Designing a minibinder against phosphoribosyl-ATP pyrophosphatase

The target is phosphoribosyl-ATP pyrophosphatase from a Planctomycetota bacterium.

Target sequence: MRRPGEIFEELERMIVSRRGEPIDRSYTAKLLHAGANKVGGKVVEESGELAMAGVAESDDRVVSECADLLYHTLVLLACRGLPLAAVGAELERRFGTSGLEEKASRGTRATLEVPRE

Starting binder: SDAEIRKKIRSIRRLIRIHRQLIRKDDPDLHALGAASAVVLIVTALNHIRFVLEEPDAPNAGENLRTLRRLLRIARRLLRTFQRIVARNRQ

In silico complex, binder last:
Amino acid sequence: MRRPGEIFEELERMIVSRRGEPIDRSYTAKLLHAGANKVGGKVVEESGELAMAGVAESDDRVVSECADLLYHTLVLLACRGLPLAAVGAELERRFGTSGLEEKASRGTRATLEVPRE
Amino acid sequence: SDAEIRKKIRSIRRLIRIHRQLIRKDDPDLHALGAASAVVLIVTALNHIRFVLEEPDAPNAGENLRTLRRLLRIARRLLRTFQRIVARNRQ
Repeated sequence: MRRPGEIFEELERMIVSRRGEPIDRSYTAKLLHAGANKVGGKVVEESGELAMAGVAESDDRVVSECADLLYHTLVLLACRGLPLAAVGAELERRFGTSGLEEKASRGTRATLEVPRE
Repeated sequence: SDAEIRKKIRSIRRLIRIHRQLIRKDDPDLHALGAASAVVLIVTALNHIRFVLEEPDAPNAGENLRTLRRLLRIARRLLRTFQRIVARNRQ
């Protein structure tokens, strides 16, 4: 099973690759053509579906709506020419070294700390 | 497309049922969430009304439009109900 980061990077590449496809054959191409103003509406829509799933629906529904929201978020970034890596860099700045680097780099008995910021 | 609109209509109906259940909960956080989510539901209905109006040749466009307008009215009523509950909770 691939790590979540690898799947999202692959999804980003797939989204960008659809930019040249006919909009009547590709939903992703249609969204990219429509632009950030229209895709922003989809992000708002999916956020409401996720919020309601989170408080009232099954785990499978929560996962499904979360995937829908994340997909549309990545499409929005692509509309703005912003890479997913920029979001990763911002999160890393807030929380320091990624959890994967911390695990890979040490192998000691050091206590793990979770940054608040 | 007609299939995509009908799928969204089913989703809006499900969300309406959930909102009605939240009204009956004794939980101010869920009431506040319900108010916020009702706004999103209104936006969703309006967006799909627009999609229907932009495809006049689509099958069932008239029926879908009438259904979405009814669902929009219900969503507006839900918002007003949640707003009253949230306002009373602040007393």

Every structure and effect described here comes from computer prediction, not from measurement.

Following H19W, N47H and H48Y in the binder, the complex is predicted to be less stable. H19 on helix 1 originally rests against target M52, while N47 and H48 on helix 2 only graze the area around target E45. The mutant has no reliable placement, possibly because the larger rings crowd the interface. The starting design remains the current lead.

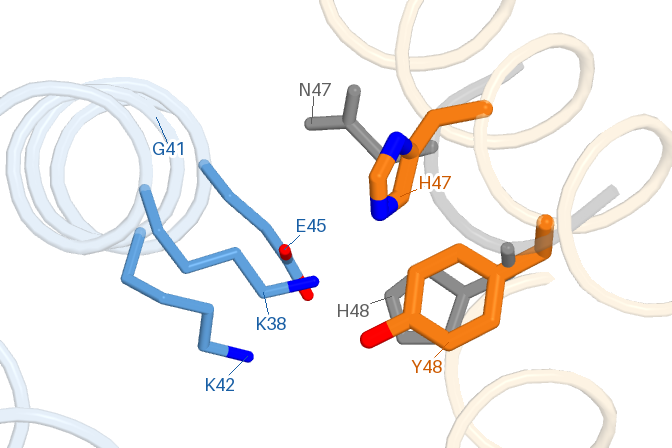
H48Y and N47H near target K38, G41, K42 and E45, with old side chains gray, new ones orange and target residues blue. The close-ups each come from a single predicted structure, whose polar contacts are dashed; the text goes by what most predictions agree on, which may be fewer bonds.

With V43F, the binder is expected to bind the target more readily. Valine at this helix 2 position makes no lasting contact, whereas phenylalanine lies against target G41, V44 and E45. Glycine has no side chain, so G41 probably leaves room for the ring. Binder N47 also gains a hydrogen bond to target E45, although binder V40 loses touch with target G48. V43F is carried forward.

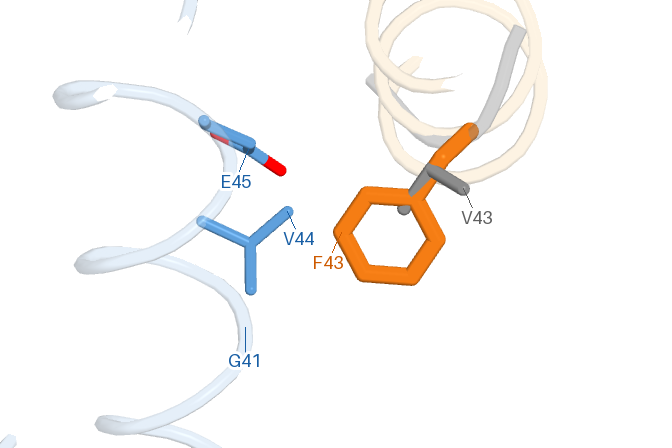
V43F beside target G41, V44 and E45.

Think of I18E as a large downgrade to predicted binding. I18 on helix 1 nestles against target M52, A56 and E57, and the mutant cannot be placed with confidence. The likely cost is burying a carboxylate against nonpolar side chains, right beside another negative charge. I18 stays.

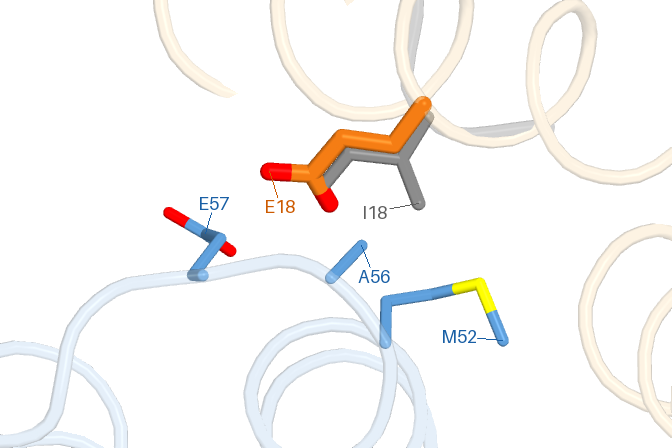
I18E laid onto the earlier pose, with target M52, A56 and E57.

In the H19F, L30M and S37D mutant, the modelled association is far weaker than in the current lead. Binder H19 and S37 normally touch target M52, and binder L30 touches target V55. No dependable pose remains. Aspartate beside the hydrophobic methionine is a plausible culprit, but the three effects cannot be separated.

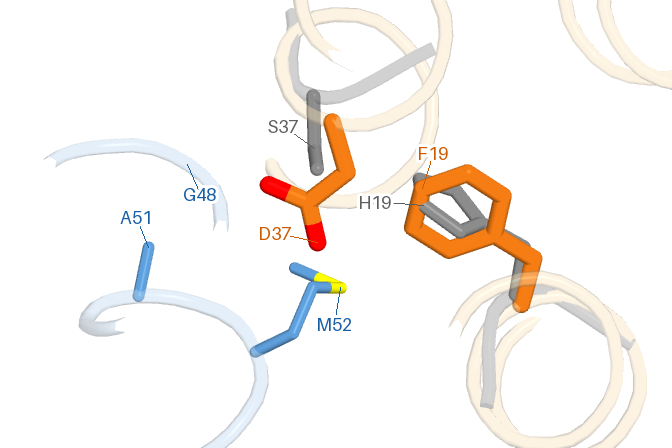
S37D and H19F laid onto the earlier pose, near target G48, A51 and M52.

Try L15G, Q21R and L33F, and predicted binding holds about steady. On helix 1, glycine gives up most of leucine's packing against target E49 and M52, while arginine hydrogen-bonds to the backbone of target A56. On helix 2, F33 keeps target M52 and V55 and adds A51. Binder L22 loses target M52. Gains and losses may cancel, and the current lead is unchanged.

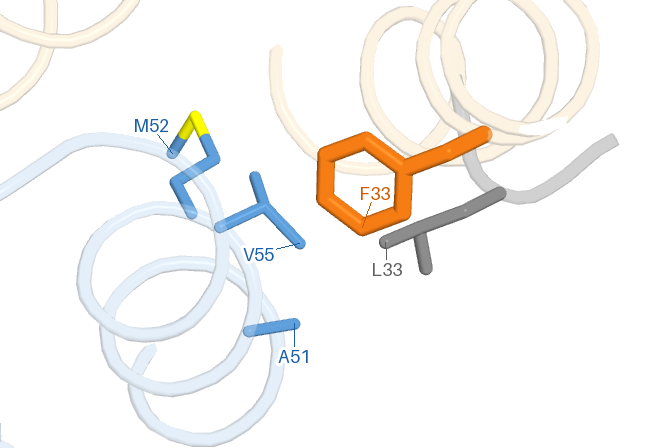
L33F with target A51, M52 and V55.

Following Q21R, L22D and L33Y, the computed complex is far less stable. Both leucines help cover target M52 in the current lead, and the mutant finds no convincing arrangement. Since Q21R is tolerated in the previous combination, suspicion falls on bringing aspartate's charge or tyrosine's hydroxyl to this nonpolar patch.

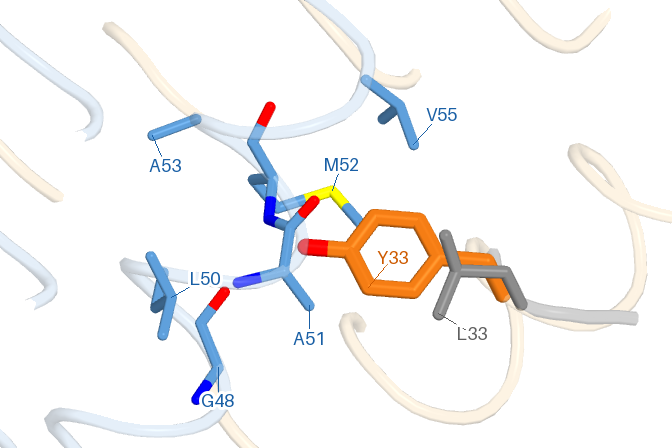
L33Y laid onto the earlier pose, near target A51, M52 and V55.

Given L15Y, L33M and F43M, the binder is predicted to bind much less readily. These replace two leucines that touch target M52 and the ring lying over target G41 and V44. Losing that ring may well hurt, and tyrosine may be too bulky at 15, but there is no trustworthy pose to check either idea against.

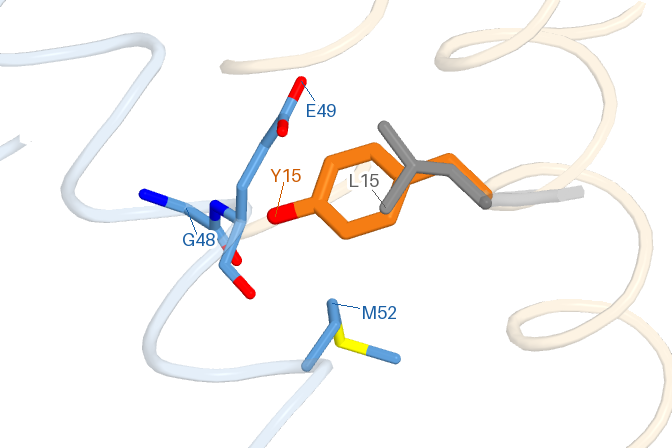
L15Y beside target G48, E49 and M52.

Think of S11T, L15N and L33F as roughly neutral for modelled binding. T11 trades serine's hydrogen bond to target E49 for packing, N15 keeps only target M52, and F33 again reaches target A51. Meanwhile, binder I18, L30 and S37 lose their contacts with target A56, V55 and M52, respectively. The packing seems merely redistributed, and nothing is carried forward.

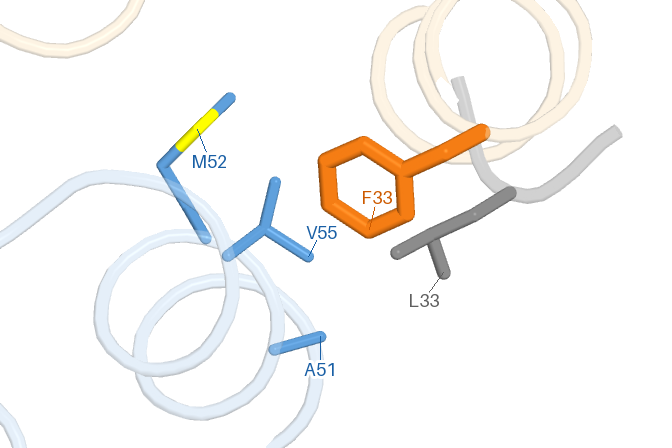
L33F next to target A51, M52 and V55.

In the L15Q, H48N and F51D mutant, the predicted interaction is stronger than in the current lead. F51 on helix 2 has no consistent partner, but aspartate there forms salt bridges with target K38 and K42. Q15 preserves the packing against target E49 and M52, N48 makes only glancing contact, and binder R14 now leans on target E57. Pairing an acid with the lysines is an attractive explanation, though it is not tested alone. All three substitutions are kept.

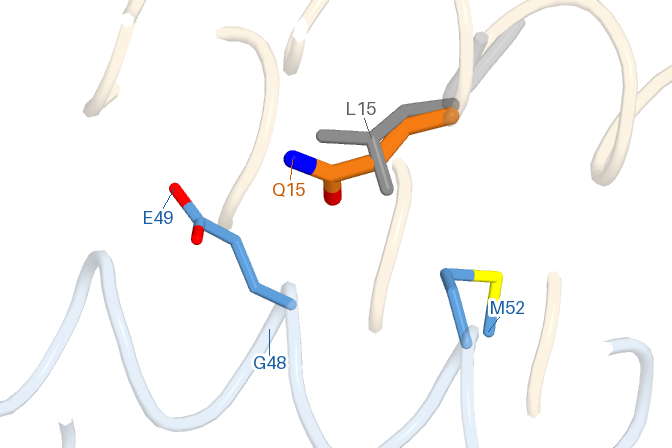
L15Q with target G48, E49 and M52.

Try K8M, Q15K and L33M, and computed binding drops sharply. K8 on helix 1 forms salt bridges with target E45, E46 and E49, which uncharged methionine cannot do. That could explain why the mutant has no settled pose, although the other two substitutions also alter side chains touching target M52.

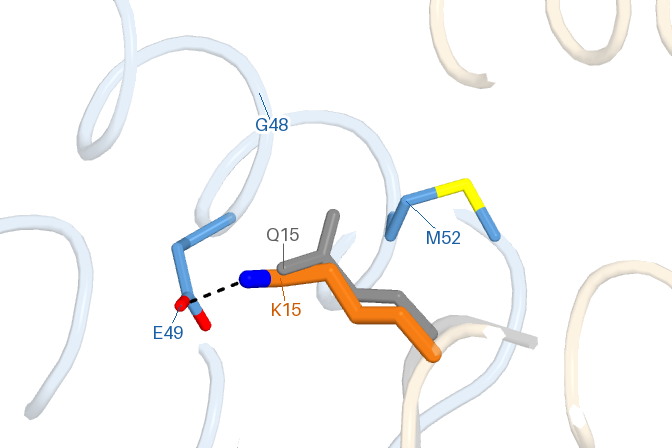
Q15K near target G48, E49 and M52.

Following S1P, R14F and Q15M, the complex is expected to be less stable. P1 loses a faint contact with target K30. F14 spreads over target M52, A53, A56 and R61, M15 adds target G48, and binder K7 pairs with target D68. However, the R14 salt bridge to target E57 and the binder S11 hydrogen bond to target E49 disappear, and packing around target V55 shifts. The new contacts apparently do not repay those losses, so the mutant is dropped.

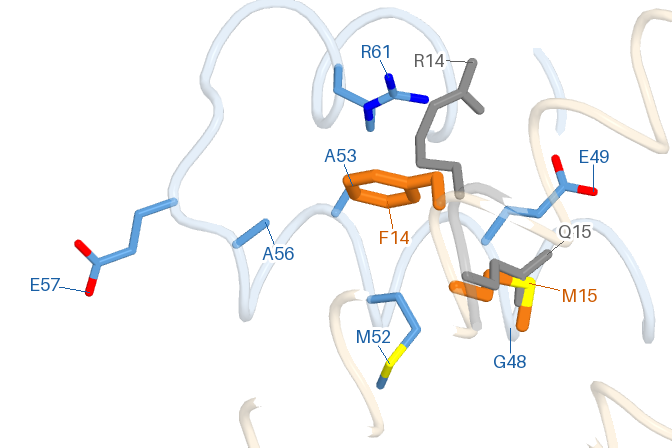
R14F and Q15M among target E49, M52, A56, E57 and R61.

With I18P, L33K and E55R, the modelled binder engages the target far less readily. I18 and L33 both normally contact target M52, while E55, in a loop, brushes target K30. No reliable pose emerges, and each change is suspect: proline disrupts helices, lysine brings charge to a hydrophobic patch, and arginine could repel K30.

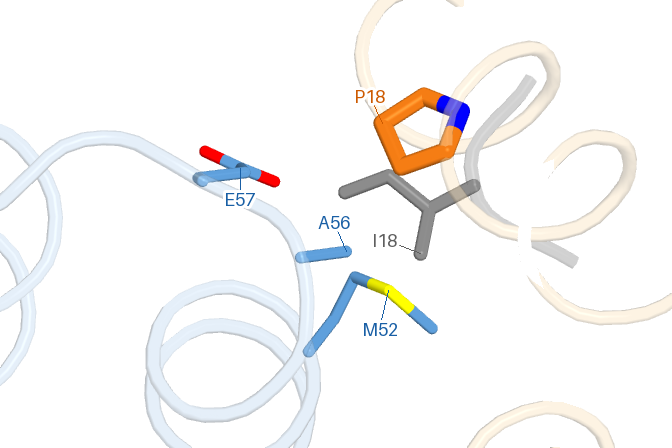
I18P beside target M52, A56 and E57.

Think of L30F, S37P and E55N as a major downgrade to expected binding. The original residues meet target V55, M52 and, faintly, K30, but the mutant's position is uncertain. Proline within helix 2 removes a backbone hydrogen bond and may distort the binding face, though the other substitutions could contribute.

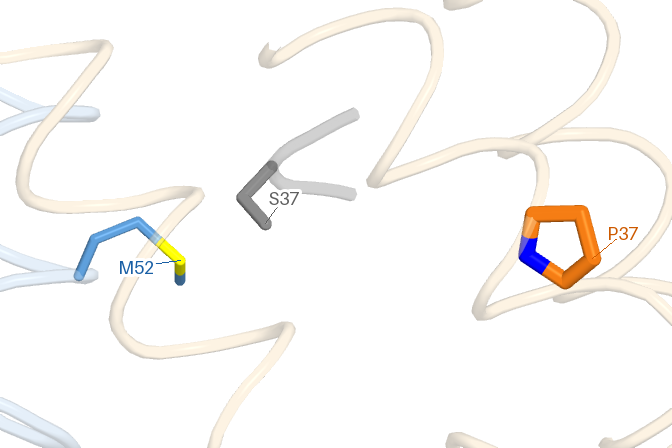
S37P laid onto the earlier pose, with target M52.

In the Q15L, S37G and F43V mutant, the computed hold on the target is weaker than in the current lead. L15 still covers target E49 and M52, but G37 hardly reaches M52, and V43 retains only a light touch on target V44. The thinner packing along helix 2 fits the earlier gain from V43F alone.

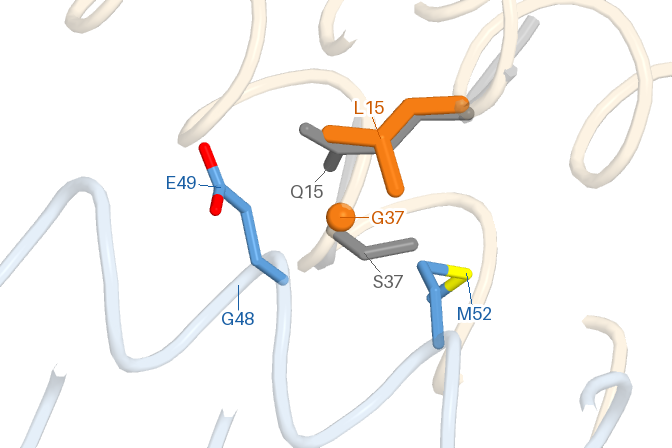
Q15L and S37G near target G48, E49 and M52.

Try S11G, I18F and T44I, and predicted binding falls steeply. Glycine cannot supply serine's hydrogen bond to target E49, phenylalanine may overfill the space by target M52 and A56, and isoleucine removes a hydroxyl beside target E45. Without a credible pose, these remain possibilities.

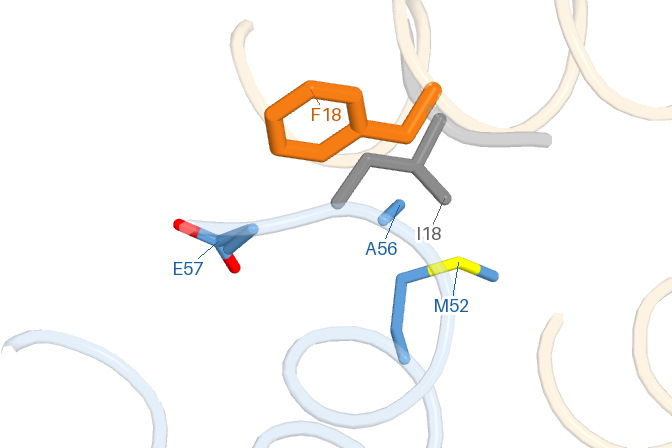
I18F with target M52, A56 and E57.

Following S37I, N48E and D51E, the modelled complex is much less stable. I37 may crowd target M52, and binder E48 would put an acid near target E45. E51 keeps the charge that pairs with target K38 and K42 but changes its reach. The mutant cannot be positioned reliably, so the cause stays open.

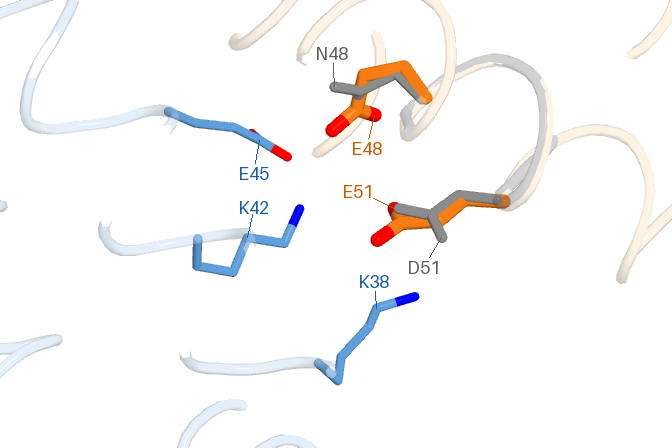
D51E and N48E laid onto the earlier pose, near target K38, K42 and E45.

Carrying S1G, A32E and L46Q, the binder is predicted to bind more readily. G1 at the N-terminus skims target K30 just as serine does, and positions 32 and 46 on helix 2 have no stable target contact before or after. Binder R50 no longer sits close to target K38, which may ease repulsion, but direct contacts do not explain the gain. This mutant becomes the current lead.

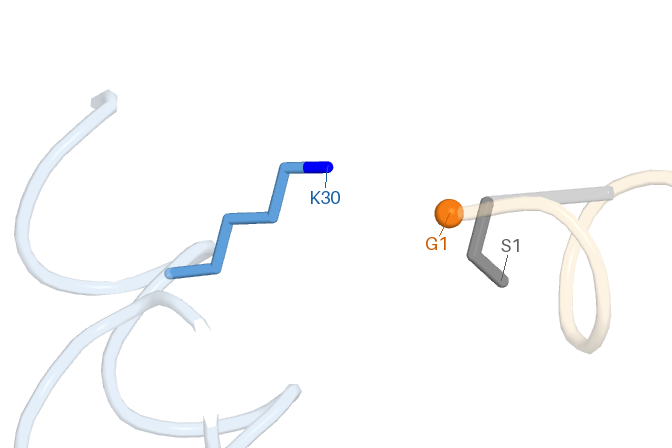
S1G beside target K30.

Think of F43L, N60Y and Q83E as a downgrade to computed binding. Leucine loses the ring's contacts with target G41, V44 and E45. Neither loop position 60 nor helix 3 position 83 engages the target in either design, so the smaller side chain at 43 is the likeliest cause. None of these is kept.

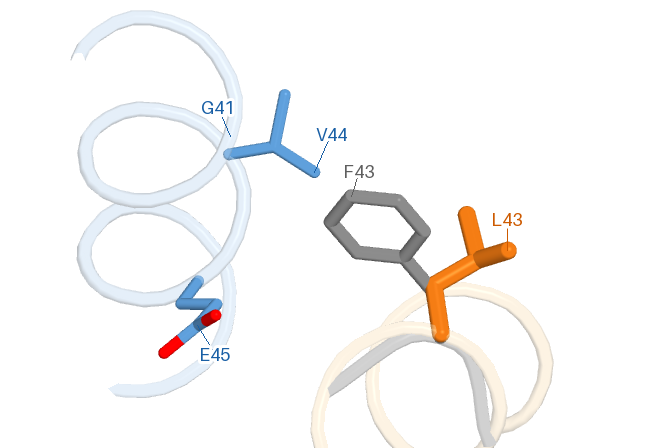
F43L with target G41, V44 and E45.

In the R14I, Q15N and E55A mutant, predicted binding is weaker than in the current lead. I14 forfeits the salt bridge to target E57, N15 touches target M52 but not E49, and A55 loses the salt bridge that E55 now makes with target K30. Binder S11 and E54 also lose their links to target E49 and K38. Together, these polar losses probably explain the decline.

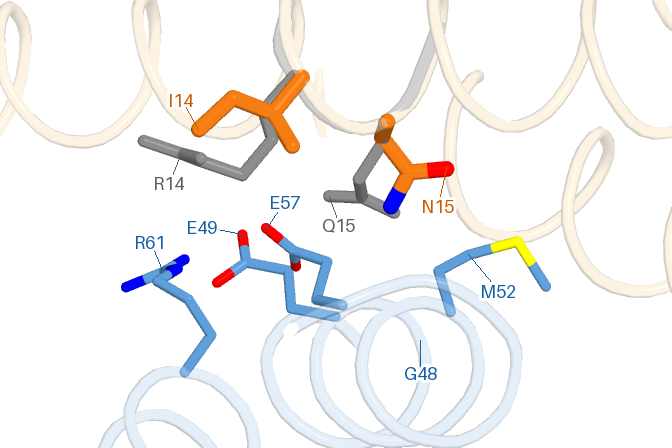
Q15N and R14I near target E49, M52, E57 and R61.

The best design overall carries S1G, L15Q, A32E, V43F, L46Q, H48N and F51D. It is predicted to bind far better than the starting design, with a confidently modelled interface.

Final binder: GDAEIRKKIRSIRRQIRIHRQLIRKDDPDLHELGAASAVVLIFTAQNNIRDVLEEPDAPNAGENLRTLRRLLRIARRLLRTFQRIVARNRQ

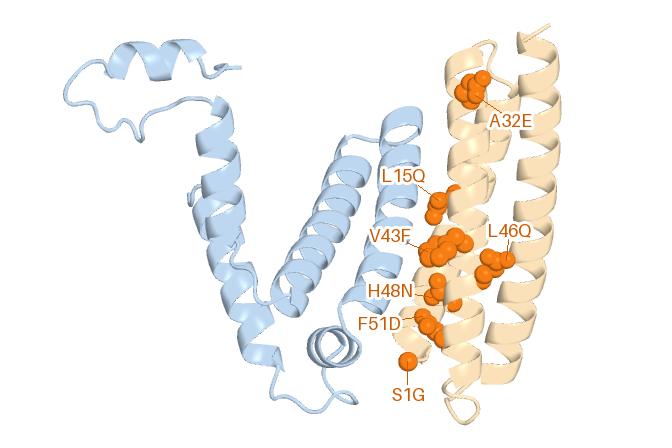
The final complex, with the target pale blue, the binder pale orange and side chains that differ from the start as orange spheres.

The predictions favor a binder that surrounds target M52 and V55 with uncharged side chains: hydrophobic I18, L22, L30 and L33, alongside Q15, H19 and a small S37. They also favor phenylalanine at 43, reaching target G41, V44 and E45 where valine and leucine fall short. Only positions 18 and 43 are tested alone, so their evidence is the cleanest.

Around that core, the preference is for complementary charge. Binder K8 meets target E45, E46 and E49, and binder R14 meets target E57, while the binder's acidic D51, E54 and E55 face the target's K38, K42 and K30 patch. Compact polar residues complete the interface, with binder S11 hydrogen-bonding to target E49, and binder N47 and N48 to target E45, which binder T44 also touches.

The modelled results argue against charges in the M52 patch, prolines within the binding helices, a smaller side chain at 43, and trading established salt bridges for extra hydrophobic contact.